# A minibinder for a PadR domain-containing protein

The target is Transcription regulator PadR N-terminal domain-containing protein.

Target sequence: MEDKVLRKLFLGFIQIHILHHASEHPIFGLWMLEELKEHGYNISAGTLYPILHSMEADGLLRKEEQNVDGKIRKYYSTTEKGASVLKEARLKAYELFKEIKE

Starting binder: DSSDNIVSNLREQLSAFFEIVERVRENGGKASESERDGLRAAVGFLDFLFEENPDFRKEISKAVRRAYEFSKRVLESQ

The two are predicted to dock like this:
Amino acid sequence: MEDKVLRKLFLGFIQIHILHHASEHPIFGLWMLEELKEHGYNISAGTLYPILHSMEADGLLRKEEQNVDGKIRKYYSTTEKGASVLKEARLKAYELFKEIKE
Amino acid sequence: DSSDNIVSNLREQLSAFFEIVERVRENGGKASESERDGLRAAVGFLDFLFEENPDFRKEISKAVRRAYEFSKRVLESQ
Repeated sequence: MEDKVLRKLFLGFIQIHILHHASEHPIFGLWMLEELKEHGYNISAGTLYPILHSMEADGLLRKEEQNVDGKIRKYYSTTEKGASVLKEARLKAYELFKEIKE
Repeated sequence: DSSDNIVSNLREQLSAFFEIVERVRENGGKASESERDGLRAAVGFLDFLFEENPDFRKEISKAVRRAYEFSKRVLESQ
């Protein structure tokens, strides 16, 4: 049974983690799944890959394909727009976590 | 546009964190596996912010501090 409260908590934090890691180095889907799992985001590839695609379509991530040992691997990096969103999201989070009284 | 949602949804995500904390408190500090995942995600996000700005740890509200520390105690109880 999917819990709406848990879903709300996960979705936004996942996107921010993606922007952060993709701004430090190119990332690929399997790597990101393992990273998210380490932070408590137990999500499937079927959930993650549409999020990556949507973020790329919105201009937050840039996709690049590389041939690694005969296998095509899709890498994502945070764009300038994505970096701006990340900065804004961090500043808003700082504000909210300081002002919230309940 | 997902960029608008990422920033605008942060308040709802914080509210969701508090709601999970209250559910666990009302259950005597016992969290389901999915609730533990949620607490771990929220703690991880705050730790991420603290690492990027160490002074922020001193500036969080009392409500956030209590929720964060409660969550850590729940997670440490294994």

All structures and binding effects here are predicted by computation, not measured in a laboratory.

## The hydrophobic core and its edges

The first variant pairs Leu46Tyr with Ser61Glu. Binder Leu46 rests on target Phe97, while Ser61 hydrogen-bonds to the backbone at target Phe97 and Ile100. Under these swaps, predicted binding is worse, so the starting binder remains the template for further swaps. Tyr46 still meets Phe97, but Glu61 loses the bond to Ile100. Glutamate cannot donate a hydrogen bond as serine's hydroxyl does, though a crowded tyrosine could also be responsible.

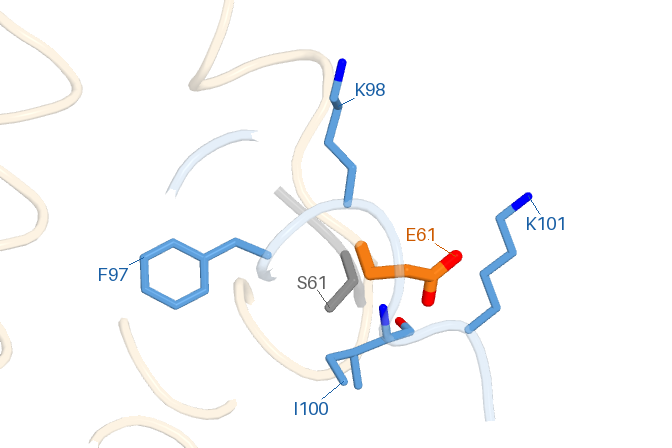
Ser61Glu near target Phe97, Ile100 and Lys101, with the old side chain gray, the new one orange and target residues blue. These views use one predicted model apiece and draw its polar contacts as dashes; the text counts only contacts that most of the models share.

Ser2His and Arg11Tyr change a serine that hydrogen-bonds to target Asp58 and an arginine lying against target Leu96. Modeling suggests that the binder retains its affinity, and the template stands. His2 bonds to target Gln15 and Asp58, and Tyr11 still covers Leu96, so both seem to take over the old roles.

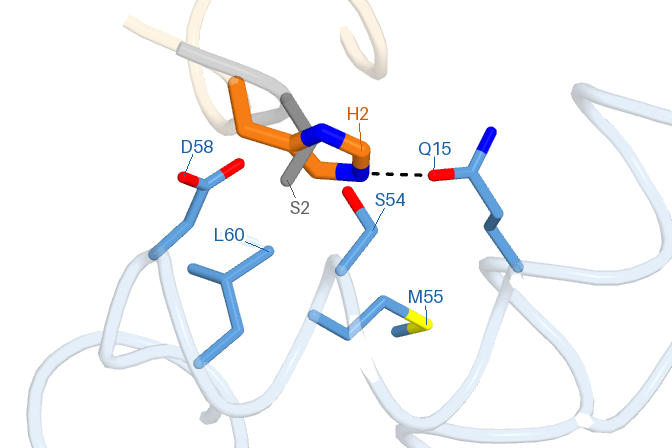
Ser2His beside target Gln15, Asp58 and Leu60.

Next come Phe45Gln and Ala63Met. Binder Phe45 nestles among target Phe13, Ile16, Ala93 and Phe97, and Ala63 touches target Lys101 and Glu102. The pair is expected to weaken binding and is dropped. Met63 adds target Ile100, but Gln45 keeps only Phe13. Losing a large ring from a hydrophobic pocket is the likelier cause, although this variant cannot separate the swaps.

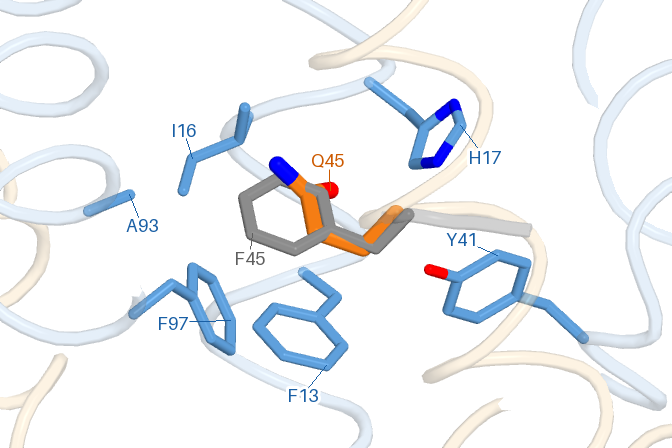
Phe45Gln among target Phe13, Ile16, Ala93 and Phe97.

Leu10Lys and Glu59Asp alter a leucine seated on target Ala89, Lys92 and Ala93 and a glutamate salt-bridged to target Lys98. Compared with the template, they produce looser predicted binding and are discarded. Lys10 touches only Lys92, and the shorter Asp59 loses the salt bridge. A charge probably suits the small, nonpolar alanines poorly, but either swap could contribute.

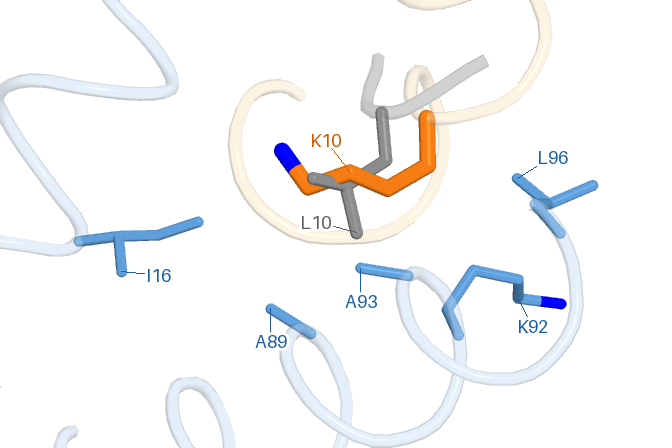
Leu10Lys facing target Ala89, Lys92 and Ala93.

## Along and around the binder's second helix

Glu52Thr and Asn53Gln replace a salt-bridge partner of target Arg90 and a loop residue touching target Tyr94. Under these swaps, modeled binding is essentially unaffected, and neither is kept. Thr52 scarcely reaches the target, while Gln53 shifts onto Arg90. The salt bridge may be worth little, or the new contact may offset its loss.

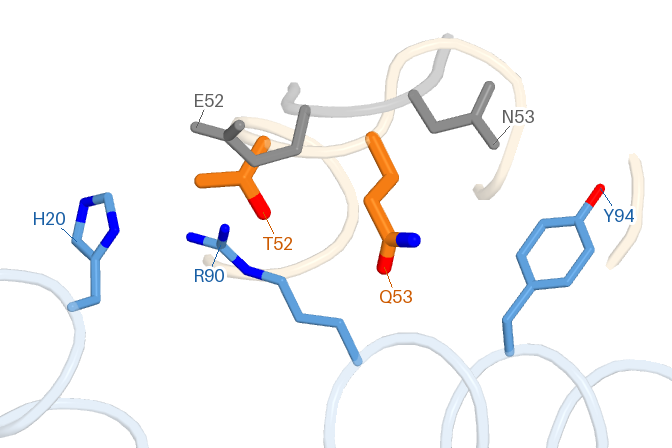
Glu52Thr and Asn53Gln near target His20, Arg90 and Tyr94.

Asp37Tyr comes with Phe56Trp. Binder Asp37 only grazes target Phe10, Gly40 and Asn42, whereas Phe56 lies against target Tyr94, Phe97 and Lys98. Modeling suggests that the binder loses affinity, so the template stays. Tyr37 gains hydrogen bonds to the backbone of Gly40 and Asn42, but Trp56 leaves Phe97 and Lys98, touching Tyr94 and target Arg90. Tryptophan may be too bulky for this slot, though the tyrosine is not cleared.

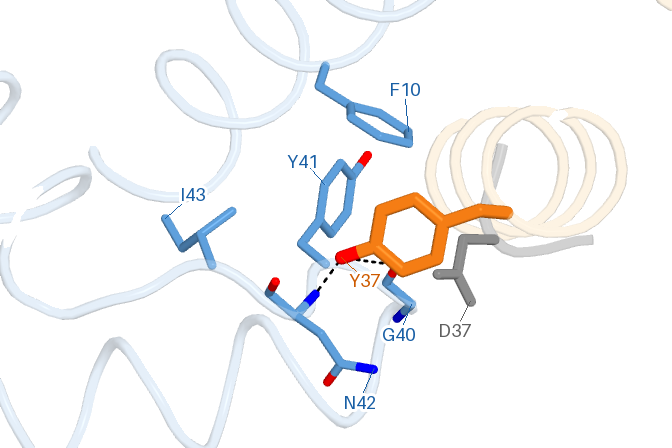
Asp37Tyr beside target Phe10, Gly40, Tyr41 and Asn42.

Asp1Arg and Leu49Phe change an aspartate near target Asp58 and salt-bridged to target Lys81, and a leucine on target Tyr94 and Phe97. They are expected to leave binding as is and are not adopted. Arg1 makes little contact. Phe49 extends to target Arg90 and Ala93, but binder Phe45 loses Ala93, so the packing may simply be redistributed.

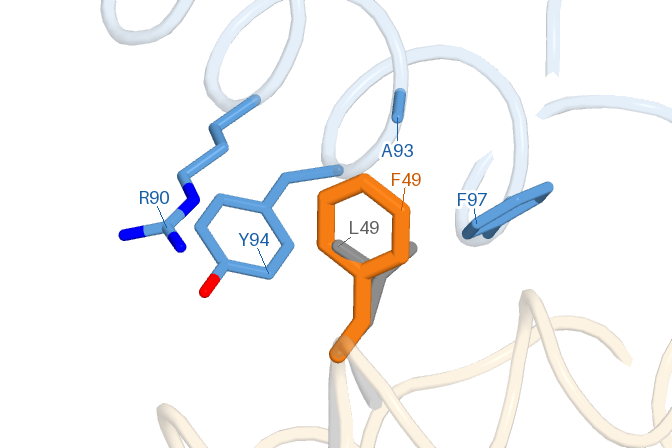
Leu49Phe against target Arg90, Ala93, Tyr94 and Phe97.

Asp37Thr revisits, on its own, the binder aspartate at the fringe of target Phe10, Gly40 and Asn42. Compared with the template, it produces equivalent predicted binding and is set aside. Thr37 merely brushes target Arg7, suggesting that neither short side chain contributes much.

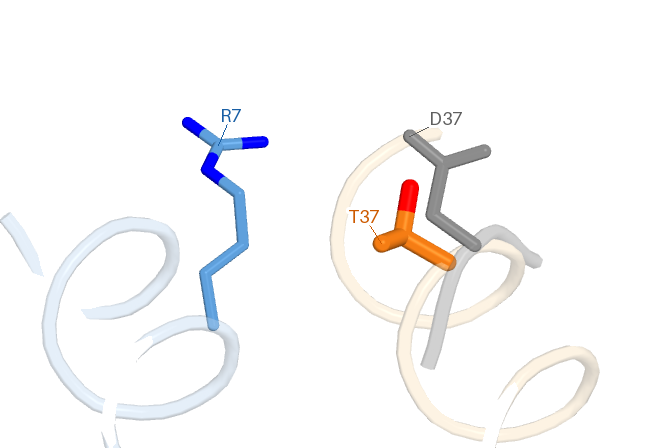
Asp37Thr near target Arg7, with the old binder laid onto the new pose.

## The binder's first helix and the target's Lys98

Gln13Asp shortens and charges a binder side chain resting on target Gly12 and Phe13. Under this swap, predicted binding is far better, and the variant becomes the template. Asp13 touches target Phe10 and Phe13 and hydrogen-bonds to the backbone of Leu11, Gly12 and Phe13. These three begin a target helix, where backbone NH groups lack partners within the helix and carry partial positive charge. A short carboxylate is well suited to cap such an end, which probably explains the gain. Nearby contacts shift too: binder Ser3 now bonds to target Glu88, and binder Asp1 leaves target Lys81.

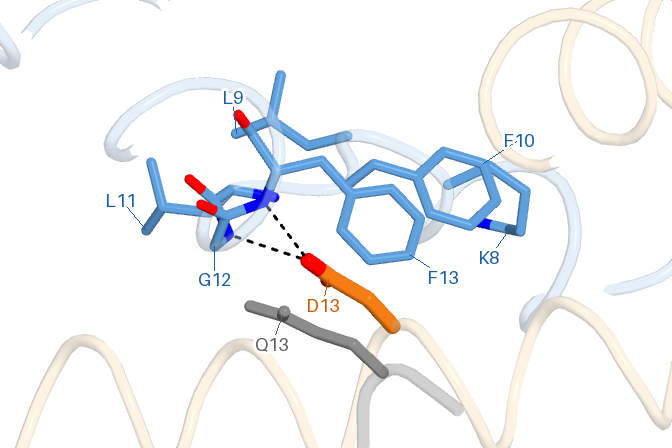
Gln13Asp beside target Phe10, Leu11, Gly12 and Phe13.

Phe17Tyr adds a hydroxyl to a binder ring that hardly meets target Phe10. Modeling suggests that affinity is retained, and the Asp13 template stands. Tyr17 is just as peripheral, and its hydroxyl finds no target partner.

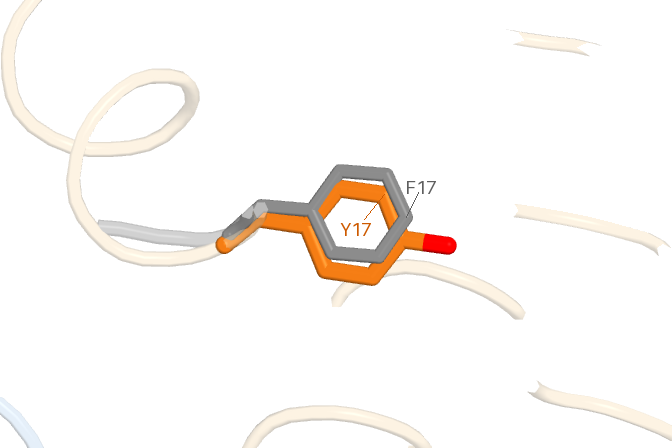
Phe17Tyr, with no target residue close enough to be drawn.

Glu59Phe replaces the binder glutamate salt-bridged to target Lys98. It is expected to leave binding as is and is not carried forward. Phe59 still lies against the lysine, so packing can apparently stand in for the charge pair. This points, tentatively, to Leu10Lys as the costlier partner of the earlier Glu59Asp.

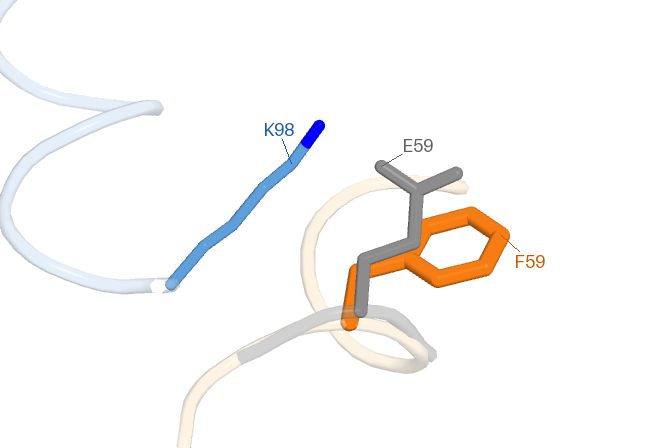
Glu59Phe next to target Lys98.

Ile6Leu reshapes a binder side chain tucked against target Gln15, Ile16 and Ala89. Compared with the template, it produces similar predicted binding, so isoleucine stays. Leu6 keeps those neighbors and adds target Gly12. The site seems to accept either branching pattern.

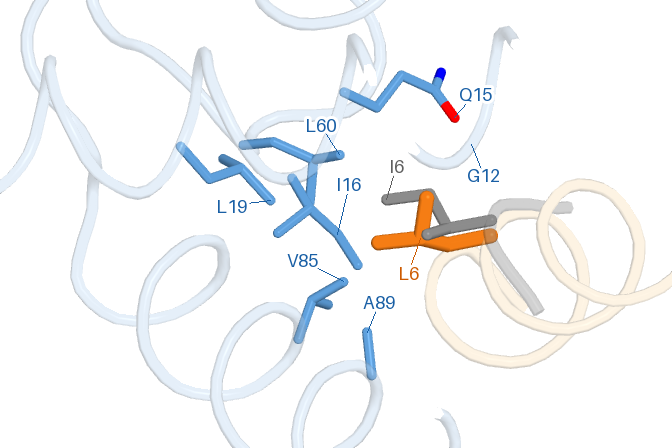
Ile6Leu among target Gly12, Gln15, Ile16 and Ala89.

Phe18Leu removes a binder ring that touches target Ile100 and Glu102. Under this swap, modeled binding is about the same, and the template is unchanged. Leu18 has no lasting contact with the target, so the ring's packing near the end of the target chain probably adds little.

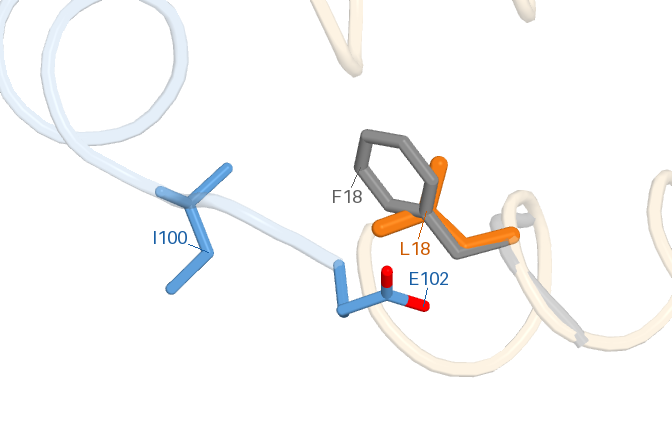
Phe18Leu near target Ile100 and Glu102.

## Aromatic positions and the flanks

Phe17His and Phe56Leu change the binder ring skirting target Phe10 and the one on target Tyr94, Phe97 and Lys98. Modeling suggests that the binder keeps its affinity, and neither swap is taken up. His17 stays marginal, while Leu56 holds Tyr94 and Lys98 but loses Phe97. Position 56 appears to tolerate a smaller hydrophobic residue.

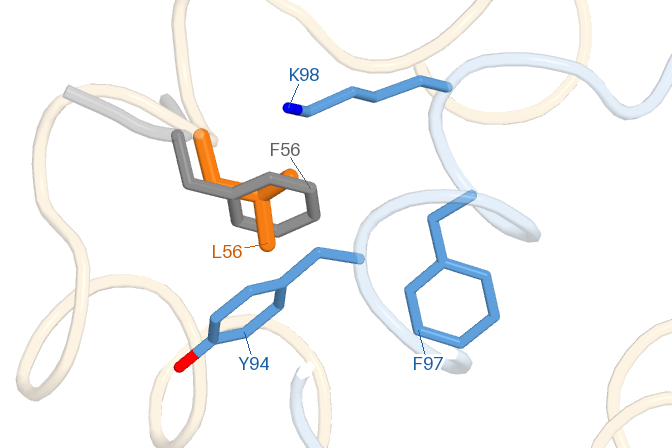
Phe56Leu beside target Tyr94, Phe97 and Lys98.

Phe45Val shrinks the binder ring that, in this template, contacts target Phe13, Ile16 and Phe97. It is expected to weaken binding, so phenylalanine stays. Val45 touches Phe13 and target Tyr41 but, like Gln45 before it, misses Ile16 and Phe97. Being nonpolar is apparently not enough: the side chain likely needs the size to span the pocket.

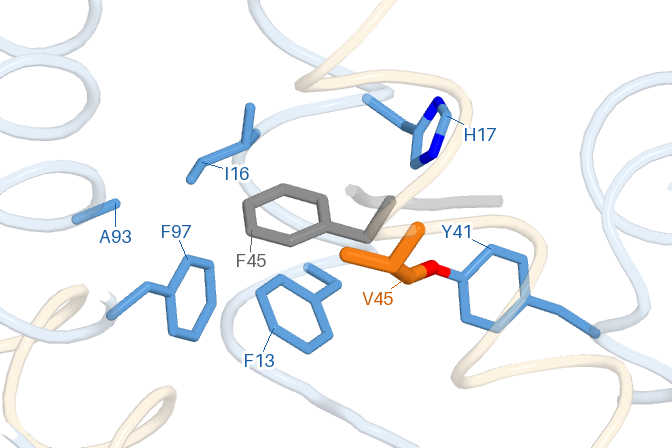
Phe45Val among target Phe13, Ile16, Tyr41 and Phe97.

Arg40Lys and Phe48Tyr alter an arginine on target Gly40 and a ring against target His17 and His20. Compared with the template, they produce tighter predicted binding, and both join Asp13 in the new template. Lys40 adds contact with target His39 and bonds to the backbone of target Glu38, whose helix-end carbonyl plausibly suits a positive amine. Tyr48 sits against target Ile16, His20 and Arg90 and hydrogen-bonds to that arginine. Either new bond could explain the gain, since neither swap is tested alone.

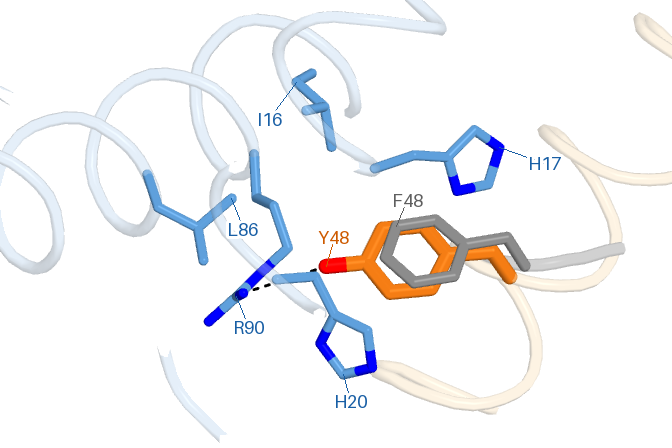
Phe48Tyr near target Ile16, His17, His20 and Arg90.

Ala63Tyr enlarges the binder residue touching target Lys101 and Glu102. Under this swap, predicted binding is unaffected, and alanine stays. Tyr63 meets the same neighbors, suggesting that this edge offers no pocket to reward extra bulk.

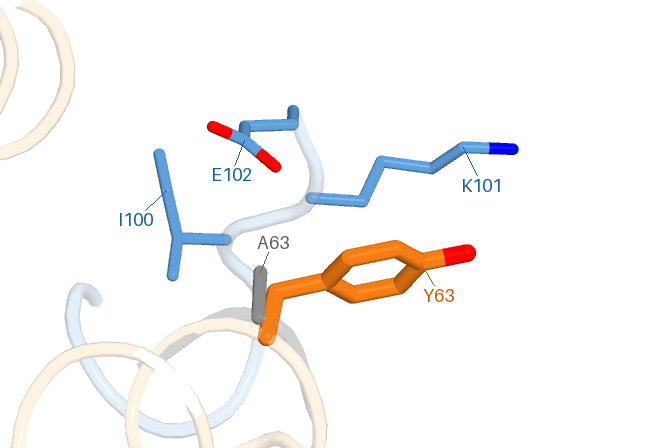
Ala63Tyr beside target Ile100, Lys101 and Glu102.

## What the target wants from a binder

The best design carries Gln13Asp, Arg40Lys and Phe48Tyr. Its interface is modeled with confidence, and it is predicted to bind far better than the starting binder.

Final binder: DSSDNIVSNLREDLSAFFEIVERVRENGGKASESERDGLKAAVGFLDYLFEENPDFRKEISKAVRRAYEFSKRVLESQ

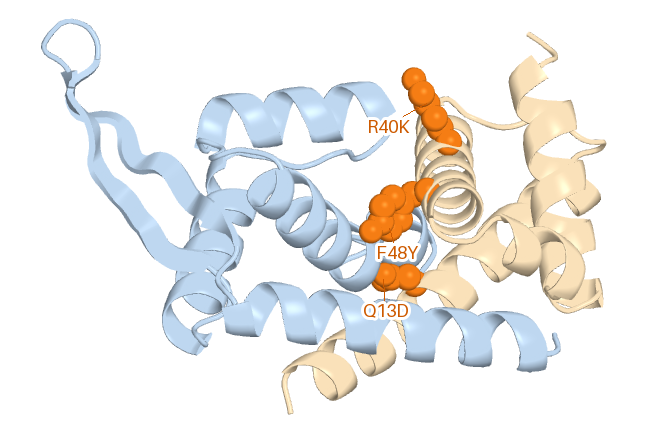
The final complex, with the target pale blue, the binder pale orange and side chains that differ from the start as orange spheres.

The predictions most clearly favor aspartate at binder position 13, capping the target helix that begins at Leu11, and a large hydrophobic ring at 45, spanning target Phe13, Ile16 and Phe97. They also favor Lys40 and Tyr48 as a pair, bonding to the target's Glu38 backbone and Arg90. Around these, hydrophobic residues at binder positions 6, 10, 46, 49 and 56 line the target's helices, with some freedom of shape at 6, 49 and 56. Binder Ser61 bonds to the target backbone and seems worth keeping.

The predictions argue against small or polar residues at binder position 45. Lys10, Tyr46, Glu61, Tyr37 and Trp56 also warrant caution, though each appears only alongside another swap. The substitutions tried at binder positions 1, 2, 11, 17, 18, 52, 53, 59 and 63 bring no predicted gain. On this target, the modeled improvements come from well-placed hydrogen-bonding groups around an intact hydrophobic core, rather than from bulk at the rim.